Sequence changes in a nanobody designed against a nuclear transport factor 2 family protein

The target was a nuclear transport factor 2 family protein from Congregibacter sp.

Target sequence: MSNADSHLEVAKRFLNALNNNDGDEVRAVYHPDATIWHSFHPGGYQSIDDNVKTLNWMHRKLPKLSYNIVRLESLADGYLQQHVLRGEMEDGTAVELYACAICTVKDGRIHKLEEYLDPSQVAALQN

Starting nanobody, numbered sequentially along the chain: QVQLQESGGGLVQAGGSLRLSCAASGNTDDIIASGWYRQAPGKEREFVAAILLGVSPNYADSVKGRFTISRDNAKNTVYLQMNSLKPEDTAVYYCASELREYWGQGTQVTVSS

Predicted structure:
């Protein structure tokens, strides 16, 4: 398996875990030393535990939540993923969050996740 | 189930400050999103400020630079620091959590000229 193939396998494993709200699998895909960063919280890092809690919360608040890949590319030390998170709040409000994530892979696990999205997309959920 | 209780409201002169608190009780371990809303007499409830766990705070344009939302996870308490208060800020302030799933009973803020 080429390095490119192995990086994309990690990306697909992670995506599957996210779509299934599989917190144990999410933890398994992260390297223990992973750093998780989001553009809507540029001053800090998210813990793996908080990442899993947020995923579980999103599935609860957004029935039928799905991550829809636009583009997935291998990079020298990881991968680039463009996706649209789609869902619907219980009151019928449609949700679409467009994001780009750049991930570093180490020892077959995500060692760094850097997600970019427009903070205004996240803020709209709170109106 | 989550219960929310606001405190810290009152009467203050224009230009003054107040700090509102929202204490959460019940099943608080998984609270992710918290926010403040306000309702002036004869008007619809409007968004003031919100904070998502690990996310930069978000504010209504009318309060940016004057109000600050913060959270103390150990106390399960969300705060709204309100500075440079104006008569237009007079309202009942409501705490909400989990994208408006849970609401407090409200606390009155009155800003006199």
């Amino acid at each position: 398996m080429s390095n490119a193939d192995s990086h994309l396998e990690v990306a697909k494993r992670f995506l599957n875990a996210l779509n299934n709200n599989d917190g144990d699998e999410v933890r398994a895909v992260y390297h223990p030393d992973a750093t998780i960063w989001h553009s809507f919280h540029p001053g800090g890092y998210q813990s793996i535990d908080d990442n899993v809690k947020t995923l579980n919360w999103m599935h609860r608040k957004l029935p039928k939540l799905s991550y829809n890949i636009v583009r997935l590319e291998s990079l020298a030390d990881g991968y680039l993923q463009q996706h649209v998170l789609r869902g619907e709040m219980e009151d019928g409000t449609a949700v679409e969050l467009y994001a780009c994530a750049i991930c570093t892979v180490k020892d077959g696990r995500i060692h760094k996740l850097e997600e970019y999205l427009d903070p205004s997309q996240v803020a709209a959920l709170q109106n | 189930q989550v219960q929310l209780q606001e405190s810290g409201g009152g009467l203050v002169q224009a230009g003054g400050s107040l700090r509102l608190s929202c204490a959460a009780s019940g099943n608080t371990d998984d609270i992710i999103a918290s926010g403040w809303y306000r309702q002036a007499p004869g008007k619809e409830r409007e968004f003031v400020a919100a904070i998502l766990l690990g996310v930069s705070p978000n504010y209504a344009d009318s309060v940016k630079g004057r109000f600050t939302i913060s959270r103390d996870n150990a106390k399960n308490t969300v705060y709204l620091q309100m500075n440079s208060l104006k008569p237009e800020d007079t309202a009942v302030y409501y705490c909400a959590s989990e994208l408006r799933e849970y609401w407090g009973q409200g606390t009155q803020v009155t800003v006199s000229s």

All structures and all gains or losses in binding described here were predicted by computation, and none was measured.

1. The first mutant carried Ala33→Tyr, Leu99→Asn and Arg100→Met. In the starting nanobody, the initial parent sequence, Ala33 in CDR1 lay against target Trp57. In CDR3, Leu99 touched target Trp57, Lys61, Leu125 and Gln126, and Arg100 hydrogen-bonded to the target backbone at Gln126 and Asn127. Predicted binding was far weaker, and the changes were dropped. No reliable pose emerged. Crowding, lost hydrophobic contact and lost hydrogen bonds were all plausible causes.

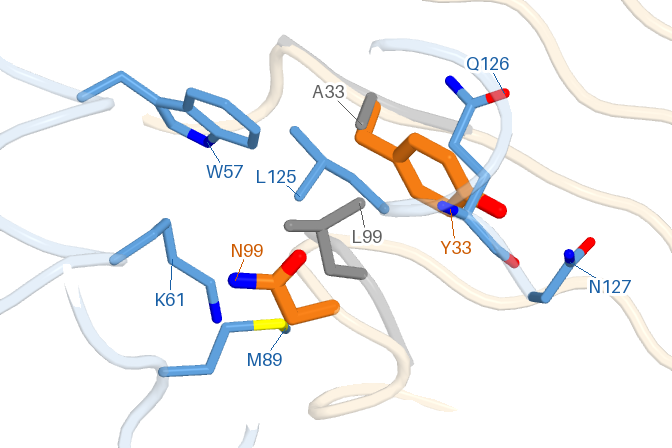
Leu99→Asn and Ala33→Tyr, overlaid on the parent pose near target Trp57, Lys61 and Gln126, with old side chains gray, new ones orange and target residues blue. In every panel, a dashed line is a polar contact in that particular model; a bond that most other predictions lack is treated as absent in the text.

2. Ile51→Leu and Leu99→Ala altered a CDR2 residue that only grazed target Gln126 and the leucine that reached four target residues. The mutant scored far below the parent sequence and was set aside. It could not be placed on the target with confidence. Shortening the well-connected leucine seemed the likelier cause, although the two changes were not separated.

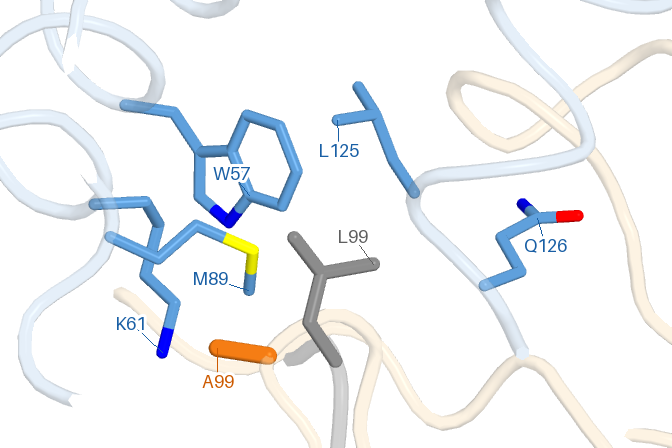
Leu99→Ala, overlaid on the parent pose among target Trp57, Lys61, Met89, Leu125 and Gln126.

3. Ala50→Tyr and Leu52→Val both fell in CDR2, where Ala50 rested on target Gln126 and Leu52 on target Trp57. The predicted effect was strongly negative, so the parent sequence stood. The binding mode became uncertain. A tyrosine ring may not have fitted beside Gln126, and valine may have been too short to reach Trp57.

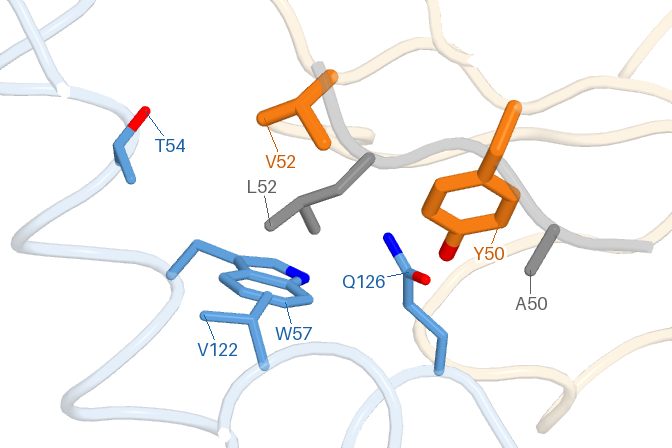
Leu52→Val and Ala50→Tyr, with target Thr54, Trp57, Val122 and Gln126.

4. Leu99→Asp was made alone, replacing the side chain that lay among target Trp57, Lys61, Leu125 and Gln126. It was expected to reduce affinity greatly and was not kept. No dependable pose was found. Burying a carboxylate among largely nonpolar groups costs it its hydration, and together with the asparagine and alanine mutants, this result suggested a need for a sizeable hydrophobic residue here.

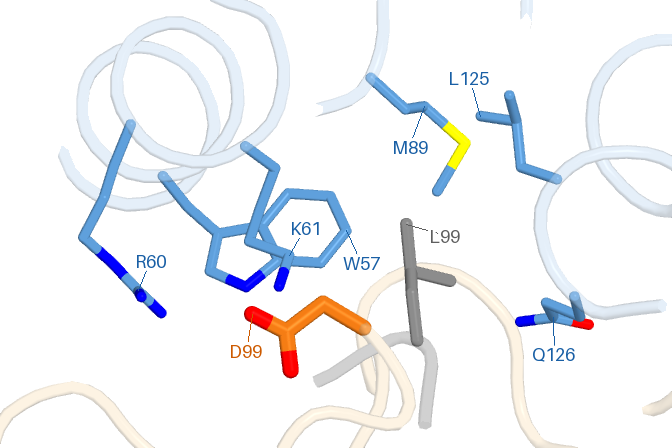
Leu99→Asp, overlaid on the parent pose near target Trp57, Lys61, Met89 and Leu125.

5. Val55→Ile was paired with Arg100→Gln. Val55 had touched target Phe40 and Val122, while Arg100 had hydrogen-bonded to the target's C-terminal backbone. By the score the mutant was far inferior, and it was discarded. Its position on the target was unresolved. Glutamine lacks the reach and charge of arginine, but crowding by the extra carbon of isoleucine could also have contributed.

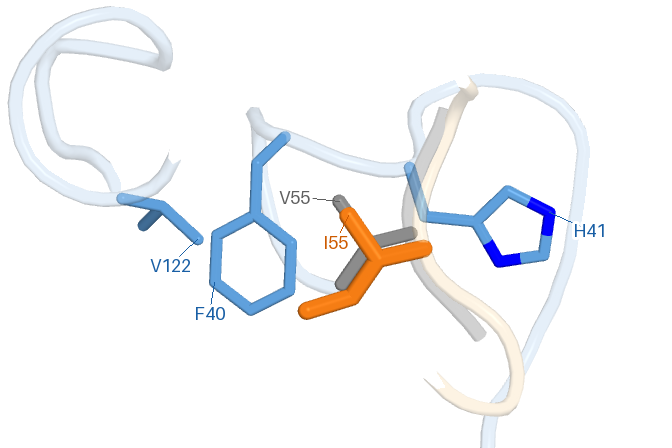
Val55→Ile, overlaid on the parent pose beside target Phe40, His41 and Val122.

6. Ile32→Leu and Ala50→Pro replaced residues in contact with target Trp57 and Gln126, respectively. Predicted binding was much weaker, and neither change was retained. There was no trustworthy complex to inspect. Proline removes a backbone NH and can distort a strand, which offered one explanation, though the different branching of leucine could not be excluded.

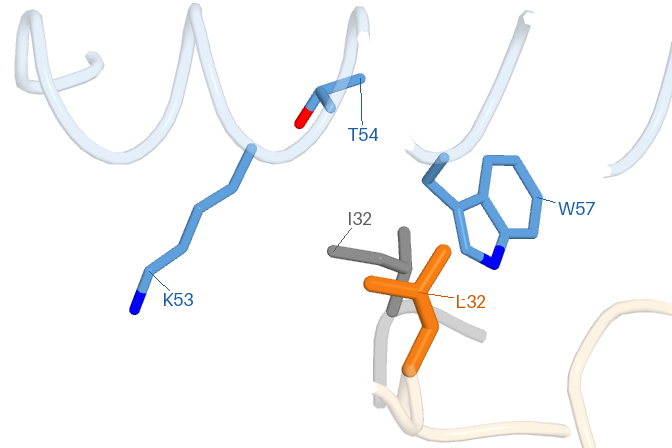
Ile32→Leu, overlaid on the parent pose beside target Lys53, Thr54 and Trp57.

7. Asp29→Asn and Leu52→Tyr changed a CDR1 residue that brushed target Lys53 and the leucine resting on target Trp57. The mutant scored below the parent sequence and was dropped. Asn29 stayed peripheral. Tyr52 touched both Trp57 and target Gln126, which binder Phe47 also reached, but binder Leu99 lost Gln126 and binder Ser56 lost a hydrogen bond to the backbone of target Phe40. The larger ring may have gained its contacts at its neighbours' expense.

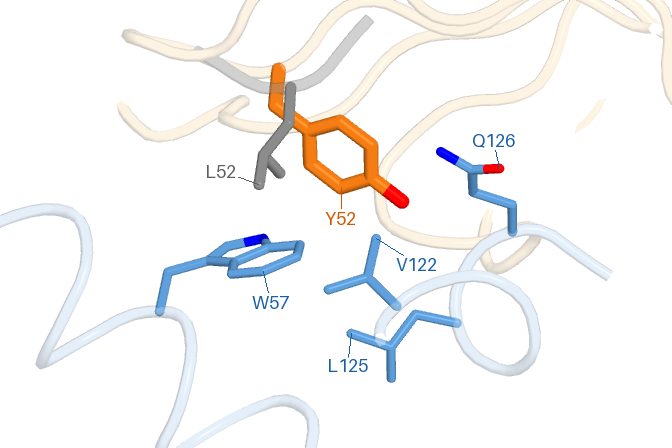
Leu52→Tyr, with target Trp57, Val122, Leu125 and Gln126.

8. Ile32→Val removed one carbon from a CDR1 side chain lying against target Trp57. The change was expected to enhance affinity, and this mutant became the parent sequence. Val32 kept the tryptophan contact, binder Leu53 reached target Lys53, and binder Asn58 hydrogen-bonded to target Gln126. The smaller, still β-branched residue probably let the surfaces settle together, although binder Glu101 also came near the like charge of target Glu90.

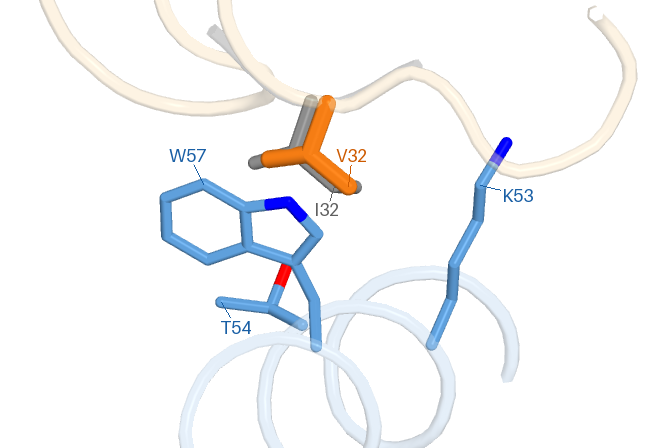
Ile32→Val, with target Lys53, Thr54 and Trp57.

9. Leu52→Phe put an aromatic ring in place of the leucine against target Trp57. The predicted effect was negative, and leucine stayed. Phe52 still touched Trp57 and binder Asn58 made contact with target Ala123, but binder Val55 came away from target Val122. As with tyrosine, a ring here appeared to disturb the rest of CDR2.

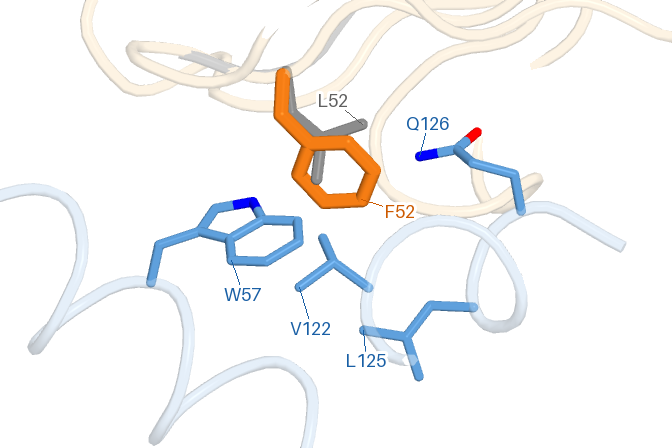
Leu52→Phe, with target Trp57, Val122, Leu125 and Gln126.

10. Asp30→Glu lengthened an acidic CDR1 residue that had only marginal contact with target Lys53 and Trp57. Predicted binding was essentially unchanged, and the parent sequence was retained. Glu30 merely skimmed target Trp57 and Arg60, so the extra length apparently bought no firm interaction.

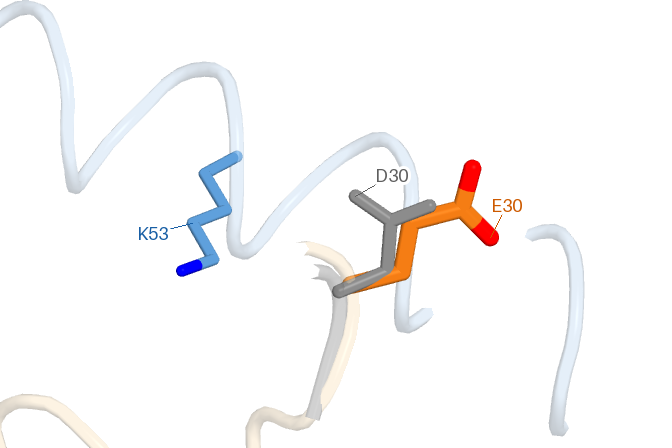
Asp30→Glu, with target Lys53.

11. Leu52→Ile and Val55→Gly altered two hydrophobic CDR2 contacts, the first with target Trp57 and the second with target Phe40 and Val122. This mutant was inferior by the score and was not carried forward. Ile52 scarcely reached target Val122 and Gln126, and Gly55 only grazed target Phe40 and His41. The lost packing presumably outweighed any relief from binder Glu101 moving away from target Glu90.

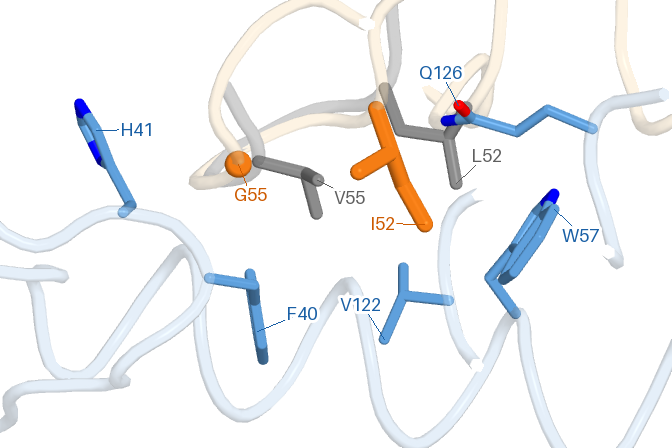
Leu52→Ile and Val55→Gly, with target Phe40, His41, Trp57, Val122 and Gln126.

12. Asp30→Leu was combined with Gly54→Ile. Asp30 had sat at the fringe of target Lys53 and Trp57, and the backbone of Gly54 in CDR2 had hydrogen-bonded to target His41. The pair was expected to reduce affinity sharply and was rejected. No convincing pose remained. Glycine permits backbone angles that isoleucine resists, so the loop may have been deformed, but neither change was tested alone.

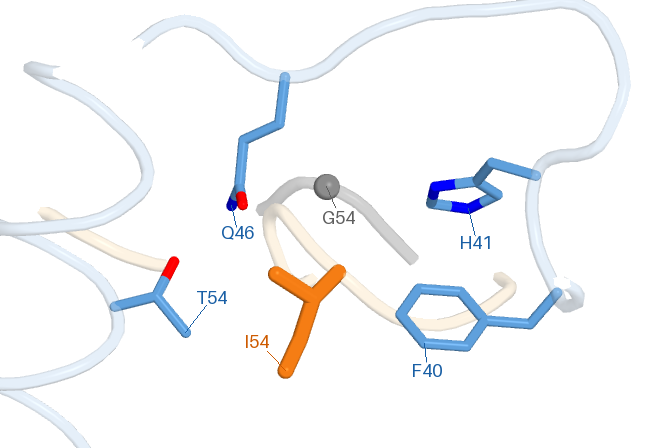
Gly54→Ile, with target Phe40, His41, Gln46 and Thr54.

13. Ala33→Asp and Leu52→Ile replaced two residues that both leaned on target Trp57. The mutant scored far above the parent sequence and took its place. Asp33 lay against Trp57 and hydrogen-bonded to it, roles that binder Glu98 gave up, while Ile52 touched both Trp57 and target Gln126. The backbone of binder Asp30 gained a hydrogen bond to target Arg60, and binder Arg100 lost its packing against target Asn127. A short carboxylate may have been a better-placed partner for the indole NH of the tryptophan. The credit could not be divided, however, and Ile52 had made different contacts in mutant 11, suggesting that its fit depended on its neighbours.

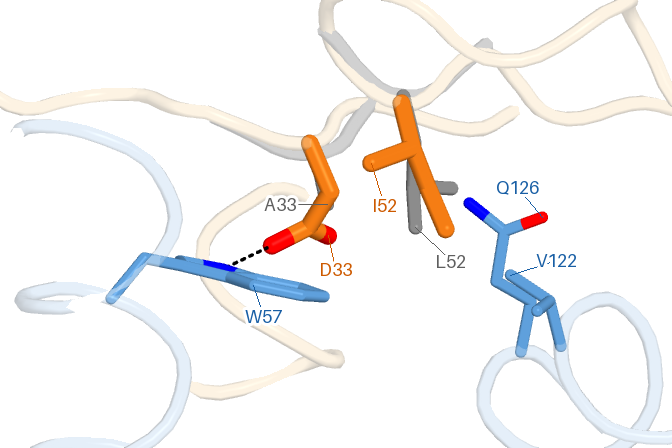
Leu52→Ile and Ala33→Asp, with target Trp57, Val122 and Gln126.

14. Thr28→Ile, Asp30→Glu and Ala50→Gly came together. Thr28 had no lasting target contact, Asp30 bonded through its backbone to target Arg60, and Ala50 rested on target Gln126. Predicted binding was stronger, and all three entered the parent sequence. Ile28 still made no steady contact, while Glu30 kept the backbone bond and added a salt bridge to Arg60, which it had not formed in mutant 10. Gly50 hardly touched Gln126, but the backbones of binder Ser34 and Ile51 now hydrogen-bonded to that residue. Removing the methyl group may have made room for the glutamine, though no single change could be credited.

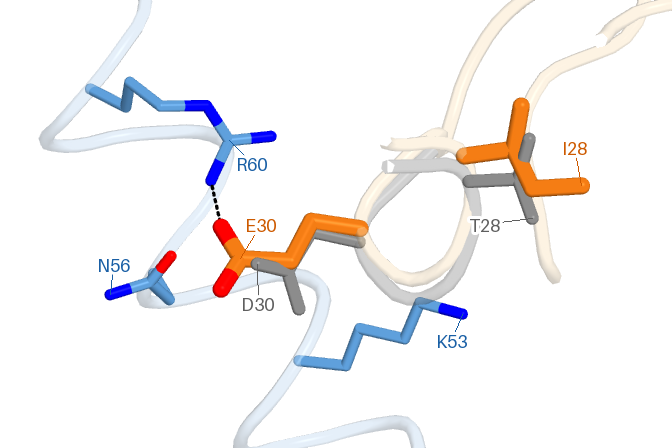
Asp30→Glu and Thr28→Ile, with target Lys53, Asn56 and Arg60.

15. Glu98→Val replaced a CDR3 residue that formed a salt bridge with target Arg60 and met target Lys61 through packing and a backbone hydrogen bond. The predicted effect was strongly negative, and glutamate was kept. Val98 preserved the Lys61 contacts but not the salt bridge. Binder Glu30 also lost its backbone bond to Arg60, and binder Ile52 and Leu53 left target Trp57 and Lys53, respectively. New contacts from binder Glu101 to Arg60 and from Ile52 to target Val122 did not compensate. The charge at position 98 therefore seemed to help hold the wider interface in register.

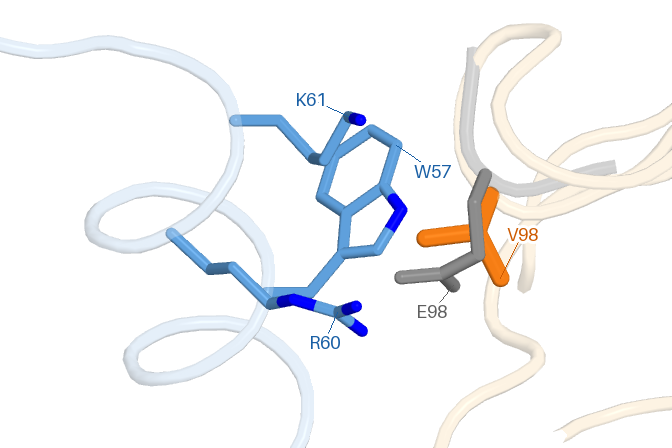
Glu98→Val, with target Trp57, Arg60 and Lys61.

16. Leu53→Ser was made with Arg100→Leu. Leu53 had lain against target Asp50 and Lys53, and Arg100 had hydrogen-bonded to the backbone of target Leu125, Gln126 and Asn127. The mutant was far inferior by the score and was not adopted. The nanobody took a different pose, with Ser53 against target His41 and Leu100 against target Asp50 and Lys53. A leucine side chain cannot donate hydrogen bonds and serine offers little nonpolar surface, so either change may have released the earlier arrangement.

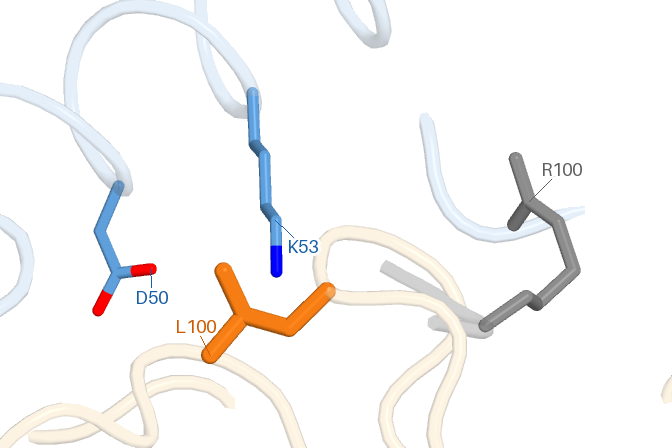
Arg100→Leu beside target Asp50 and Lys53, with the parent nanobody overlaid on the new pose.

The best design overall was mutant 14, which carried Thr28→Ile, Asp30→Glu, Ile32→Val, Ala33→Asp, Ala50→Gly and Leu52→Ile. It scored far above the starting nanobody, and its interface was predicted with confidence.

Final sequence: QVQLQESGGGLVQAGGSLRLSCAASGNIDEIVDSGWYRQAPGKEREFVAGIILGVSPNYADSVKGRFTISRDNAKNTVYLQMNSLKPEDTAVYYCASELREYWGQGTQVTVSS

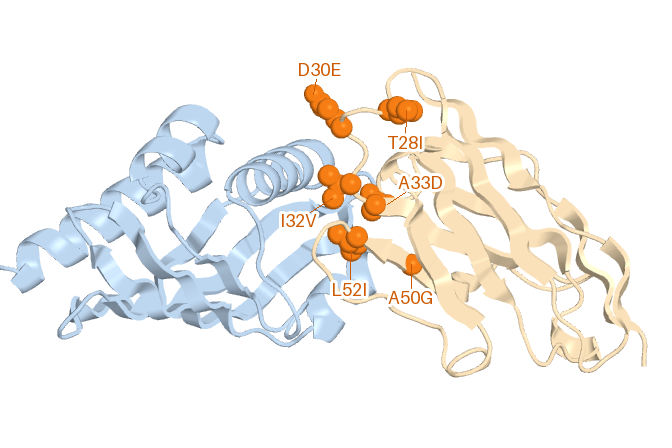
The whole final complex, with the target pale blue, the binder pale orange and the side chains that differ from the start as orange spheres.

The predictions favoured a binder that surrounded target Trp57 with aliphatic side chains, Val32, Ile52 and Leu99, and offered it a hydrogen-bond acceptor in Asp33. Target Arg60 and Lys61 were best met by the binder's acidic Glu30, Glu98 and Glu101, with the clearest evidence for Glu98. At the target's C terminus, the preferred binder had Arg100 to donate hydrogen bonds and Gly50 to leave room around target Gln126. In CDR2 it kept hydrophobic Leu53 against target Asp50 and Lys53, flexible Gly54 in the loop, and Val55 and Ser56 beside target Phe40.

The predictions disfavoured a charge at binder position 99, an aromatic ring at 52 and loss of the acid at 98. On the less certain evidence of combined changes, they also argued against small or polar residues at 99, tyrosine at 33, tyrosine or proline at 50, and replacement of Leu53, Gly54, Val55 or Arg100.